Designing an antibody against a bacterial PAS domain protein

Our target is a PAS domain-containing protein from an Anaerolineae bacterium. The site we are looking at combines stretches of helix, loop and strand, with acidic side chains lying around a patch of leucines and prolines.

Here is the target sequence: MTHKADLLTSFFDNADAVMYMKDGQGHFIMVNRRAAELAGLSQEELVGKTSYDLVPKDEADRVSAVDQKVRETRAPLNFKDKLTLPSGEVTLLDHKFPVSIDGYPNAIGGIAIVISE

And here is the antibody Fv we start from: VH: QVQLVQSGGEVKKPGASVKVSCKASGYNITDFGISWVRQAPGQGLEWMGWIDPKNGETNYEQKFQGRVTMTTDTSTGTAYMELRSLTSDDTAVYYCARTPFRVEKSNNADALGVWGQGTTVTVSS VL: DIQLTQSPDSLAVSLGERATINCKSSQSLYNSKARRNYLAWYQQKPGQPPKLLIYWASNRQSGVPDRFSGSGSGTDFTLTISSLQAEDVAVYYCQQDLEFPLTFGGGTKVDIK

Backbone model:
């Protein structure tokens, strides 16, 4: 049944939460509709980009440091951050976690809620 | 693949109008702003104006105000630029170009990330 | 309106050598809220549309070779081609996207010496 795959895709793309996965080098490898909207890109255009493509370097450095902590500890964490995206400032409550998946060593995932914009 | 494909070249007489089309593919035209830029033979780039395809809001360079109309047809994914009362000074290649990021506010200036192939307009008597 | 002055108007550089192009703005292109300089660089080859190389003064667009880099802030900006290749022969333009109307520099023609 492809109906279950359709249900999961609909859930993923209709959630108001930002959902994403990054490889070990910080490239987005999977993003939902809300993540793409927030980044100011289509989902296809956001895949392959990093935080350095989207926010000022100091903000991207901070995001990368938190991502690296998740990779090193292999444990989830919550991280509140204020980001200067192309469309403006947002404040996110981001829950980051390690992901084990063949072909993507040190992958991480995240679910984030926009708490101001 | 994100693309902007423009209509073919045109030869016009002074006093006529020209309407150049710019068909967007590979993305939803309402998500990104469109600018029009022209280049006279041997000259540099000249910005003409911008349109937000979501709501039709425009910002025109002062020298074209009153002579230019920029519109979109979201059902076909096509942007249009019409320039009226042509003179020989309007002989140029006309480009459409899309912003690199989604435009959320009409007053945000932006770079030009994706360009059409250009449309040559020749105005001669 | 913001005026951009490019220098030099043209330059010839030996294959494999560094090319440096300057762009000076009549007013600061720094937006303190966005913490970005709104300056872009384009490459244009004969018969082709311009191609975006650099946005926000120093961010390389996807697919642009590493030999292209942008630097500078405020009013003074530089495009550097670290090792000129034959395919880099073109006219280069700077452009401010801080405010409407968008404005371009006059261009710099780069040739092989």
């Amino acid at each position: 049944m492809t109906h279950k795959a359709d249900l999961l895709t609909s859930f993923f793309d209709n959630a108001d939460a930002v959902m994403y996965m990054k490889d070990g080098q910080g490239h987005f490898i999977m993003v939902n509709r809300r993540a793409a909207e927030l980044a100011g890109l289509s989902q296809e255009e956001l895949v392959g980009k990093t935080s350095y493509d989207l926010v000022p370097k100091d903000e991207a450095d901070r995001v990368s440091a938190v991502d690296q902590k998740v990779r090193e500890t292999r444990a989830p964490l919550n991280f509140k951050d204020k980001l200067t995206l192309p469309s403006g400032e947002v404040t996110l409550l981001d829950h980051k976690f390690p992901v084990s998946i063949d072909g993507y060593p040190n992958a991480i995932g995240g679910i984030a809620i926009v708490i101001s914009e | 693949q994100v693309q902007l494909v423009q209509s073919g070249g045109e030869v016009k007489k002074p006093g006529a109008s020209v309407k150049v089309s710019c068909k967007a593919s590979g993305y939803n035209i309402t998500d990104f702003g469109i600018s029009w830029v022209r280049q006279a033979p041997g000259q540099g780039l000249e910005w003409m104006g911008w349109i937000d395809p979501k709501n039709g809001e425009t910002n025109y360079e002062q020298k074209f105000q009153g002579r230019v109309t920029m519109t979109t047809d979201t059902s076909t994914g096509t942007a249009y630029m019409e320039l009226r009362s042509l003179t020989s000074d309007d002989t140029a290649v006309y480009y459409c170009a899309r912003t690199p990021f989604r435009v959320e506010k009409s007053n945000n200036a932006d770079a030009l990330g994706v360009w059409g192939q250009g449309t040559t307009v020749t105005v001669s008597s | 309106d913001i005026q951009l002055t490019q220098s030099p108007d043209s330059l010839a550089v030996s294959l494999g050598e560094r090319a440096t192009i300057n762009c000076k703005s009549s007013q600061s292109l720094y937006n303190s809220k966005a913490r970005r300089n709104y300056l872009a660089w384009y490459q244009q080859k004969p018969g082709q549309p311009p191609k975006l190389l650099i946005y926000w003064a120093s961010n390389r667009q996807s697919g642009v070779p590493d030999r292209f880099s942008g630097s500078g802030s405020g009013t003074d900006f530089t495009l550097t081609i670290s090792s000129l290749q034959a395919e880099d022969v073109a006219v280069y333009y700077c452009q401010q996207d801080l405010e409407f109307p968008l404005t371009f520099g006059g261009g710099t023609k780069v040739d092989i010496k």

Residues are numbered sequentially along each chain, not by an antibody convention. Binder residues carry the label VH or VL, and all other numbered residues belong to the target. Every structure and outcome here is a computational prediction, and none comes from an assay.

In the starting model, CDR-H3 lies against target Gly40, Leu41, Glu45, Pro86 and Ser87. The VL domain meets the stretch from target Lys49 to Glu59, along with Thr84 and Pro86. A script chooses the changes, and each variant is built on the best design so far, the incumbent, and compared with it.

1. We begin with VL Y55F and VL S62E together. VL Tyr55, a framework residue, hydrogen-bonds to the backbone of target Asp53, and VL Ser62 in CDR-L2 hydrogen-bonds to target Lys49. The variant underperforms in silico, so we keep the starting design. The model cannot place it reliably on the target. Phenylalanine lacks tyrosine's hydroxyl, which may matter, but we cannot separate the two changes.

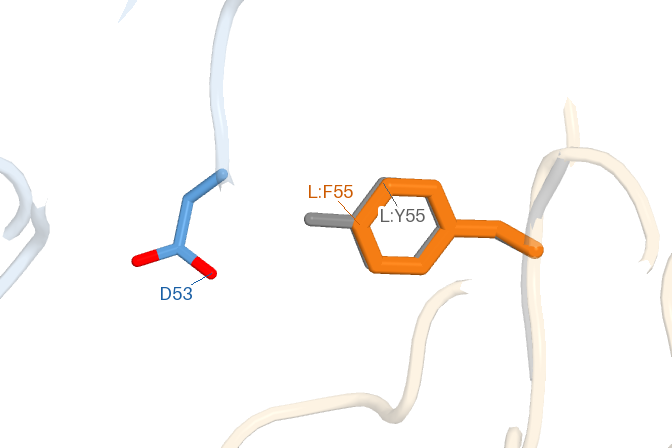
VL Y55F is overlaid on the incumbent's pose near target Asp53, with the old side chain in gray, the new one in orange and the target in blue. Only one of the repeated predictions is pictured each time, with dashes for its possible hydrogen bonds; only those that persist from model to model count as bonds in the text.

2. Next comes VL R36G, in CDR-L1, where the arginine hydrogen-bonds to the backbone of target Leu54 and Thr84. Predicted binding is weaker, and the change is dropped. No trustworthy pose emerges, but a glycine has no side chain with which to span these separate segments of the target, and it may also loosen the loop.

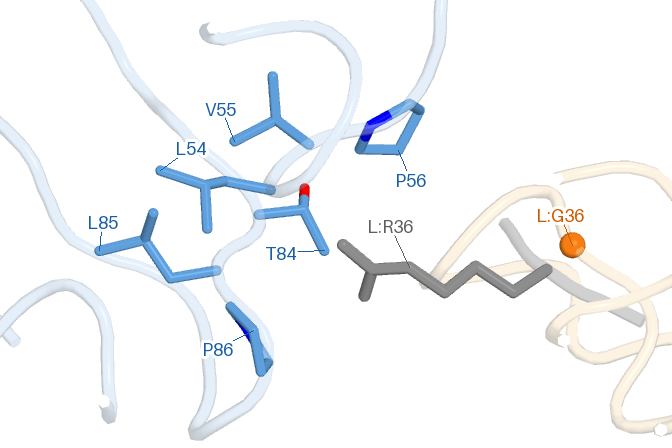
VL R36G is overlaid on the incumbent's pose between target Leu54 to Pro56 and Thr84 to Pro86.

3. In CDR-H3, VH F101I replaces a ring that rests against target Leu41 and Pro86. This change is computed to be unfavorable and is not kept. The binding geometry becomes uncertain. Isoleucine is also hydrophobic, so the position probably needs the breadth or reach of an aromatic ring.

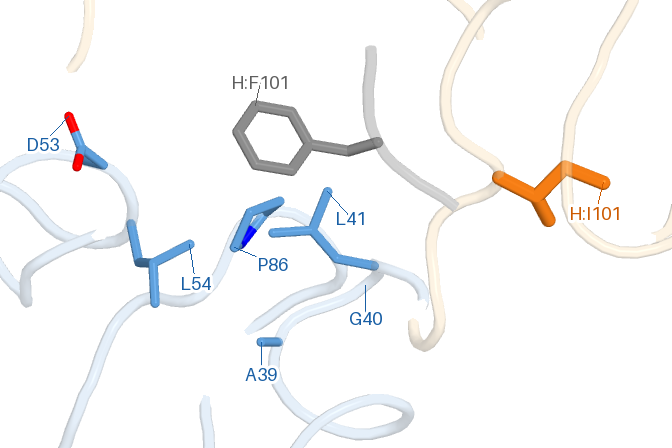
VH F101I is overlaid on the incumbent's pose among target residues including Leu41, Leu54 and Pro86.

4. VH G26N alters a CDR-H1 glycine that has no consistent contact with the target. Predicted binding is essentially unchanged, and the incumbent stays. The asparagine finds no lasting partner either, presumably because it sits outside the interface.

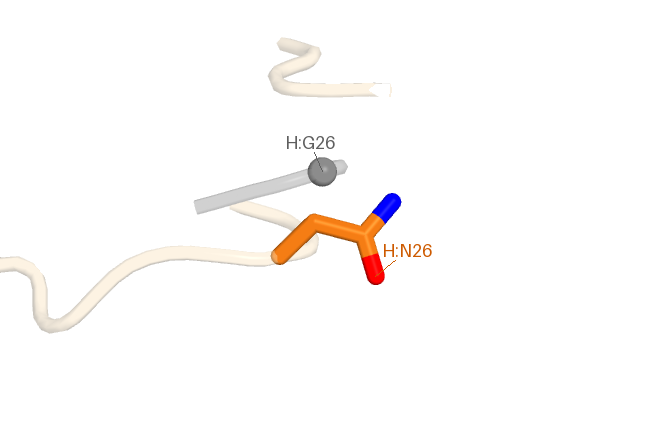
VH G26N is shown with no target residue near enough to draw.

5. Back in CDR-H3, VH P100K replaces a proline that only grazes target Leu41. Predicted binding is far stronger, and this becomes the incumbent. The lysine itself merely brushes target Gly40 and Leu41, so look at its neighbors. VH Phe32 now packs against Leu41, VH Phe101 against Gly40 and VH Arg102 against Glu37, while VL Arg35 loses its packing against Glu59 but keeps the salt bridge. Removing proline's backbone constraint may let the loop settle closer, and a positive charge may suit this acidic site.

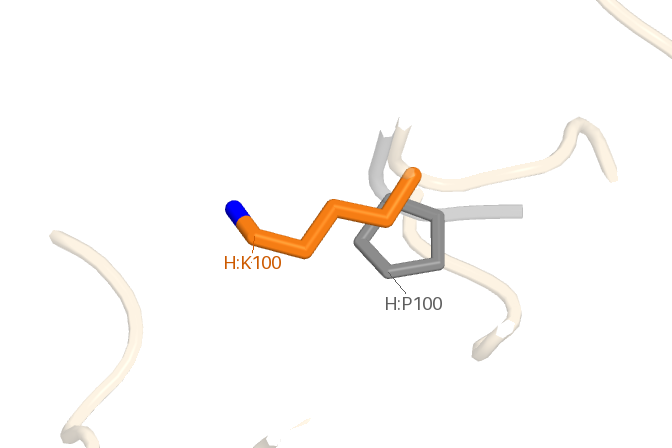
VH P100K is shown with no target residue near enough to draw.

6. VH F32L changes the CDR-H1 ring that now lies against target Leu41. By the model, the variant is much less likely to bind, and we keep phenylalanine. There is no dependable pose to inspect. A plausible reading is that the smaller, branched leucine cannot cover target Leu41 as a flat ring does.

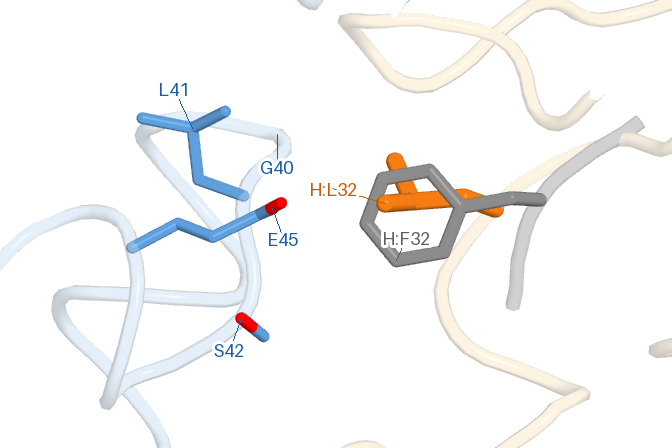
VH F32L is shown beside target Gly40, Leu41, Ser42 and Glu45.

7. VH E104K reverses the charge of a CDR-H3 residue that packs against target Ser87. It outperforms the incumbent in silico and is carried forward. The lysine makes only glancing contact with target Pro86, so direct contacts do not explain the gain. Longer-range electrostatics might, since a negative charge facing an acidic surface has become positive.

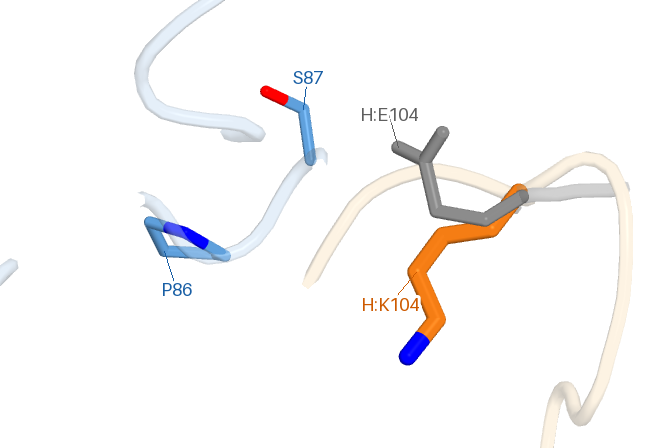
VH E104K is shown beside target Pro86 and Ser87.

8. VL Y55K puts lysine in place of the framework tyrosine that bonds to the backbone of target Asp53. The change is computed to be strongly unfavorable and is discarded. The model no longer settles on a pose. Positive charge evidently does not help everywhere, and a flexible lysine is probably a poor substitute for a hydroxyl held on a rigid ring.

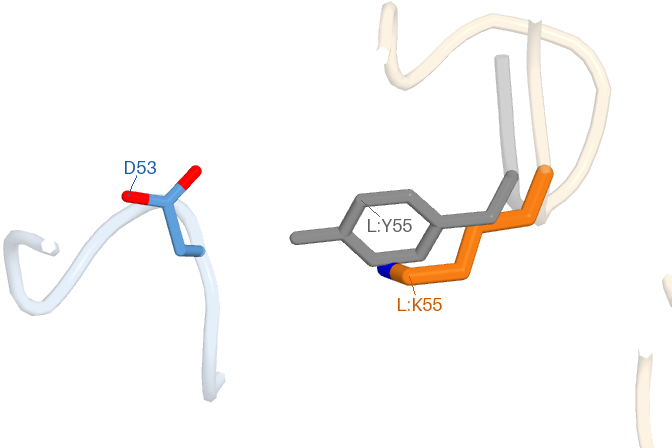
VL Y55K is shown beside target Asp53.

9. Now we have VH K100R with VL R35Q. VH Lys100 lightly touches target Gly40 and Leu41, while VL Arg35 in CDR-L1 packs against target Pro56 and forms salt bridges with Asp58 and Glu59. Predicted binding is far weaker, and neither change is kept. VH Arg100 makes the same light contacts, VL Gln35 keeps Pro56 but loses the salt bridges, and VH Lys104 gains a hydrogen bond to the backbone of target Pro86. It is tempting to blame the lost bridges, but either change could be responsible.

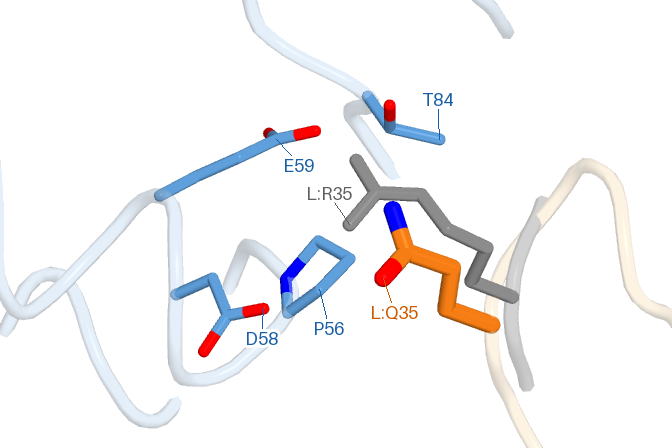
VL R35Q is shown with target Pro56, Asp58, Glu59 and Thr84.

10. Another pair follows, VH G26A and VL N59S. The glycine has no regular partner on the target, and the CDR-L2 asparagine hydrogen-bonds to the backbone of target Tyr52. This variant underperforms in silico, leaving the incumbent in place. Neither new residue holds a contact. Since VH position 26 tolerates asparagine, the likelier cause is that serine is too short to reach target Tyr52, though that change is not tested alone.

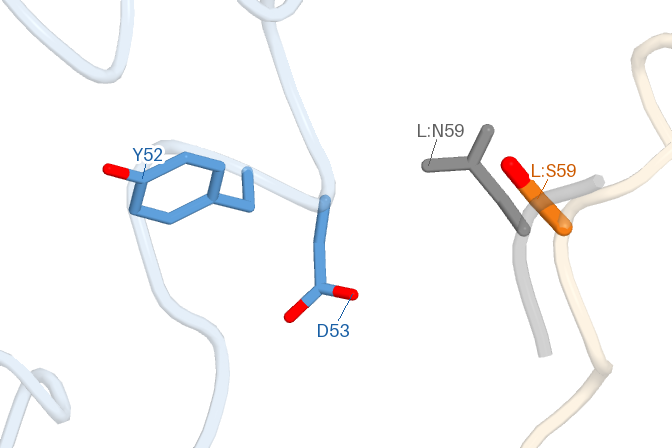
VL N59S is shown beside target Tyr52 and Asp53.

11. VH F101W enlarges the ring that sits against target Gly40, Leu41 and Pro86. The computed result is about level with the incumbent, so phenylalanine stays. Tryptophan keeps those contacts and adds target Leu54. Hydrogen bonds also appear from VH Lys104 to the backbone of target Glu37 and from VL Arg36 to that of target Leu85. There seems to be room for a larger aromatic, but notice that extra contacts need not improve the prediction.

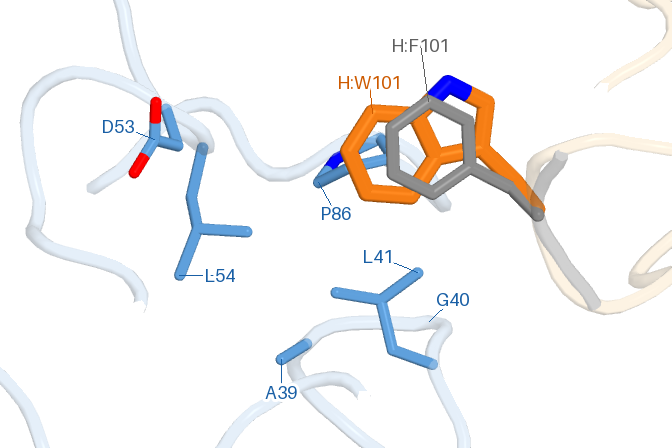
VH F101W is shown among target residues including Gly40, Leu41, Leu54 and Pro86.

12. Here VH F101W comes with VL A34M. The phenylalanine contacts target Gly40, Leu41 and Pro86, and the CDR-L1 alanine scarcely reaches target Pro56 and Thr84. By the model, this variant is more likely to bind, and both changes enter the incumbent. The tryptophan again adds target Leu54, and the methionine lies against Thr84 and Gly88. VH Lys104 gains a salt bridge with target Glu117, and VL Arg36 bonds to the backbone of Leu85. Because tryptophan alone makes little difference, the gain probably comes from methionine filling space along the target strand, perhaps in cooperation with the larger ring.

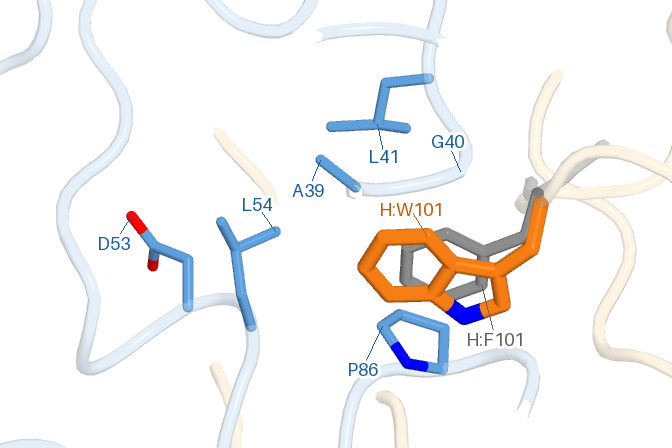
VH F101W is shown in this variant with target Ala39 to Leu41, Asp53, Leu54 and Pro86.

13. VL M34S exchanges that methionine, packed against target Thr84 and Gly88, for a small polar residue. Predicted binding weakens, and methionine is retained. Serine only skims target Pro56 and Thr84, much as alanine does, which supports the idea that a long nonpolar side chain is useful here.

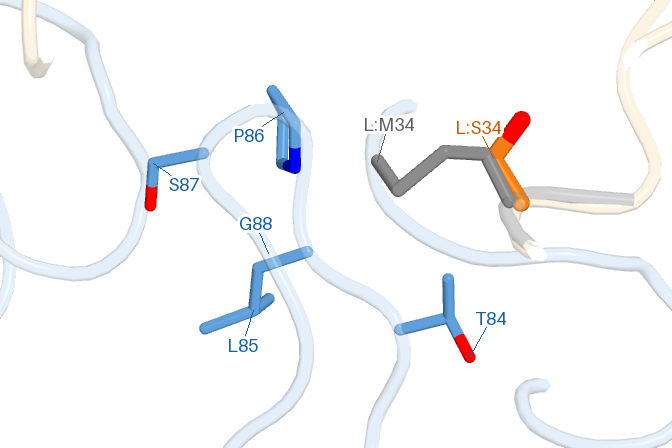
VL M34S is shown along target Thr84 to Gly88.

14. VL R35M replaces the arginine that lies on target Pro56 and pairs with Asp58 and Glu59. The change is computed to be roughly neutral, and the incumbent stands. Methionine packs against target Pro56 and Thr84, but the arginine's salt bridges are gone, as is the one between VH Lys104 and target Glu117. So those bridges appear dispensable, at least when added nonpolar packing can compensate.

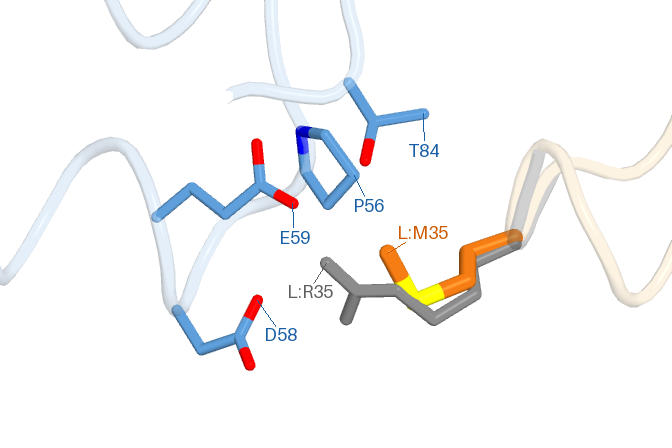
VL R35M is shown with target Pro56, Asp58, Glu59 and Thr84.

15. VL N59K takes us back to the asparagine that bonds to the backbone of target Tyr52. The variant underperforms in silico and is set aside. Lysine still makes that bond, but VH Lys104 loses target Glu117 and VL Arg36 loses the backbone of Leu85. The longer side chain may preserve its own contact at the cost of shifting the fit elsewhere.

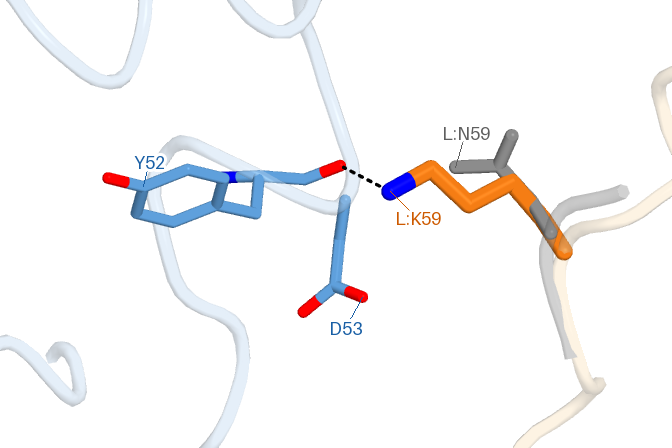
VL N59K is shown beside target Tyr52 and Asp53.

16. VL Y55N puts a small amide where tyrosine bonds to the backbone of target Asp53. The model finds this variant less likely to bind, so tyrosine remains. The asparagine has no stable contact, and the links from VL Asn59 to target Tyr52, VL Arg36 to Leu85 and VH Lys104 to Glu117 disappear. In exchange, VH Lys104 bonds to the backbone of target Glu37 and VL Met34 touches Pro86. The tyrosine may therefore help seat its neighbors as well as make its own bond.

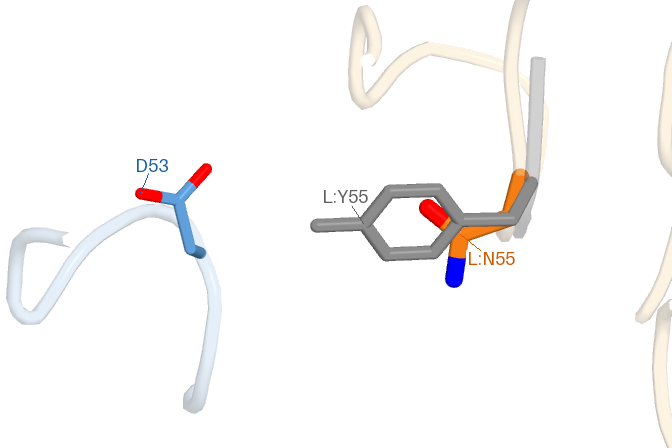
VL Y55N is shown beside target Asp53.

17. VH R98L and VH W101E both fall in CDR-H3. The arginine forms a salt bridge with target Glu45, and the tryptophan covers target Gly40, Leu41, Leu54 and Pro86. Together they are computed to be highly unfavorable, and neither change is adopted. The model gives no reliable placement. Losing a charge pair and putting a carboxylate on a nonpolar patch could each hurt, and we cannot apportion the loss.

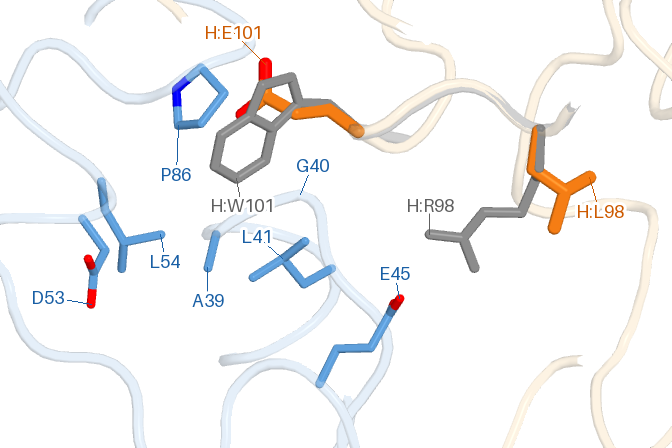
VH R98L and VH W101E are overlaid on the incumbent's pose near target residues including Leu41, Glu45, Leu54 and Pro86.

The best design overall is variant 12, which carries VH P100K, VH F101W, VH E104K and VL A34M. Its predicted binding is far stronger than that of the starting design, and its interface is modelled with confidence.

Here is its sequence: VH: QVQLVQSGGEVKKPGASVKVSCKASGYNITDFGISWVRQAPGQGLEWMGWIDPKNGETNYEQKFQGRVTMTTDTSTGTAYMELRSLTSDDTAVYYCARTKWRVKKSNNADALGVWGQGTTVTVSS VL: DIQLTQSPDSLAVSLGERATINCKSSQSLYNSKMRRNYLAWYQQKPGQPPKLLIYWASNRQSGVPDRFSGSGSGTDFTLTISSLQAEDVAVYYCQQDLEFPLTFGGGTKVDIK

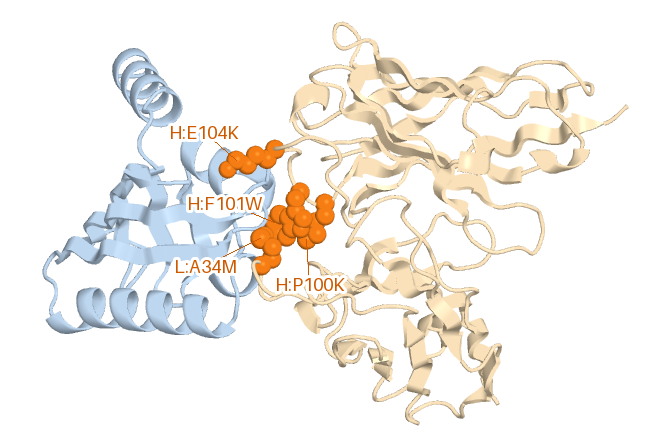
The whole final complex is shown with the target in pale blue, the binder in pale orange and the side chains that differ from the start as orange spheres.

So what does this target want from a binder? The predictions favor aromatic cover for its nonpolar patch: VH Phe32 on target Leu41, phenylalanine or tryptophan at VH 101 across Leu41 and Pro86, and a long nonpolar side chain nearby at VL 34, against Thr84 and Gly88. They also favor side chains of the proper reach for bonding to the target's backbone, namely VL Arg36, VL Tyr55 and VL Asn59. VL Trp56 on target Leu54 and Pro86, VH Arg102 at Gly40 and Leu41, VH Arg98 at Glu45 and VL Ser62 at Lys49 belong to the modelled interface too, though none is varied alone.

In CDR-H3, the predictions prefer lysine to proline at VH 100 and to glutamate at VH 104, while VL 35 accepts either arginine or methionine. They argue against trading the interface aromatics for smaller or charged residues and against shortening the side chains that reach the target's backbone. And although the site is acidic, they favor added positive charge only in certain places: lysine at VL 55 or VL 59 weakens predicted binding.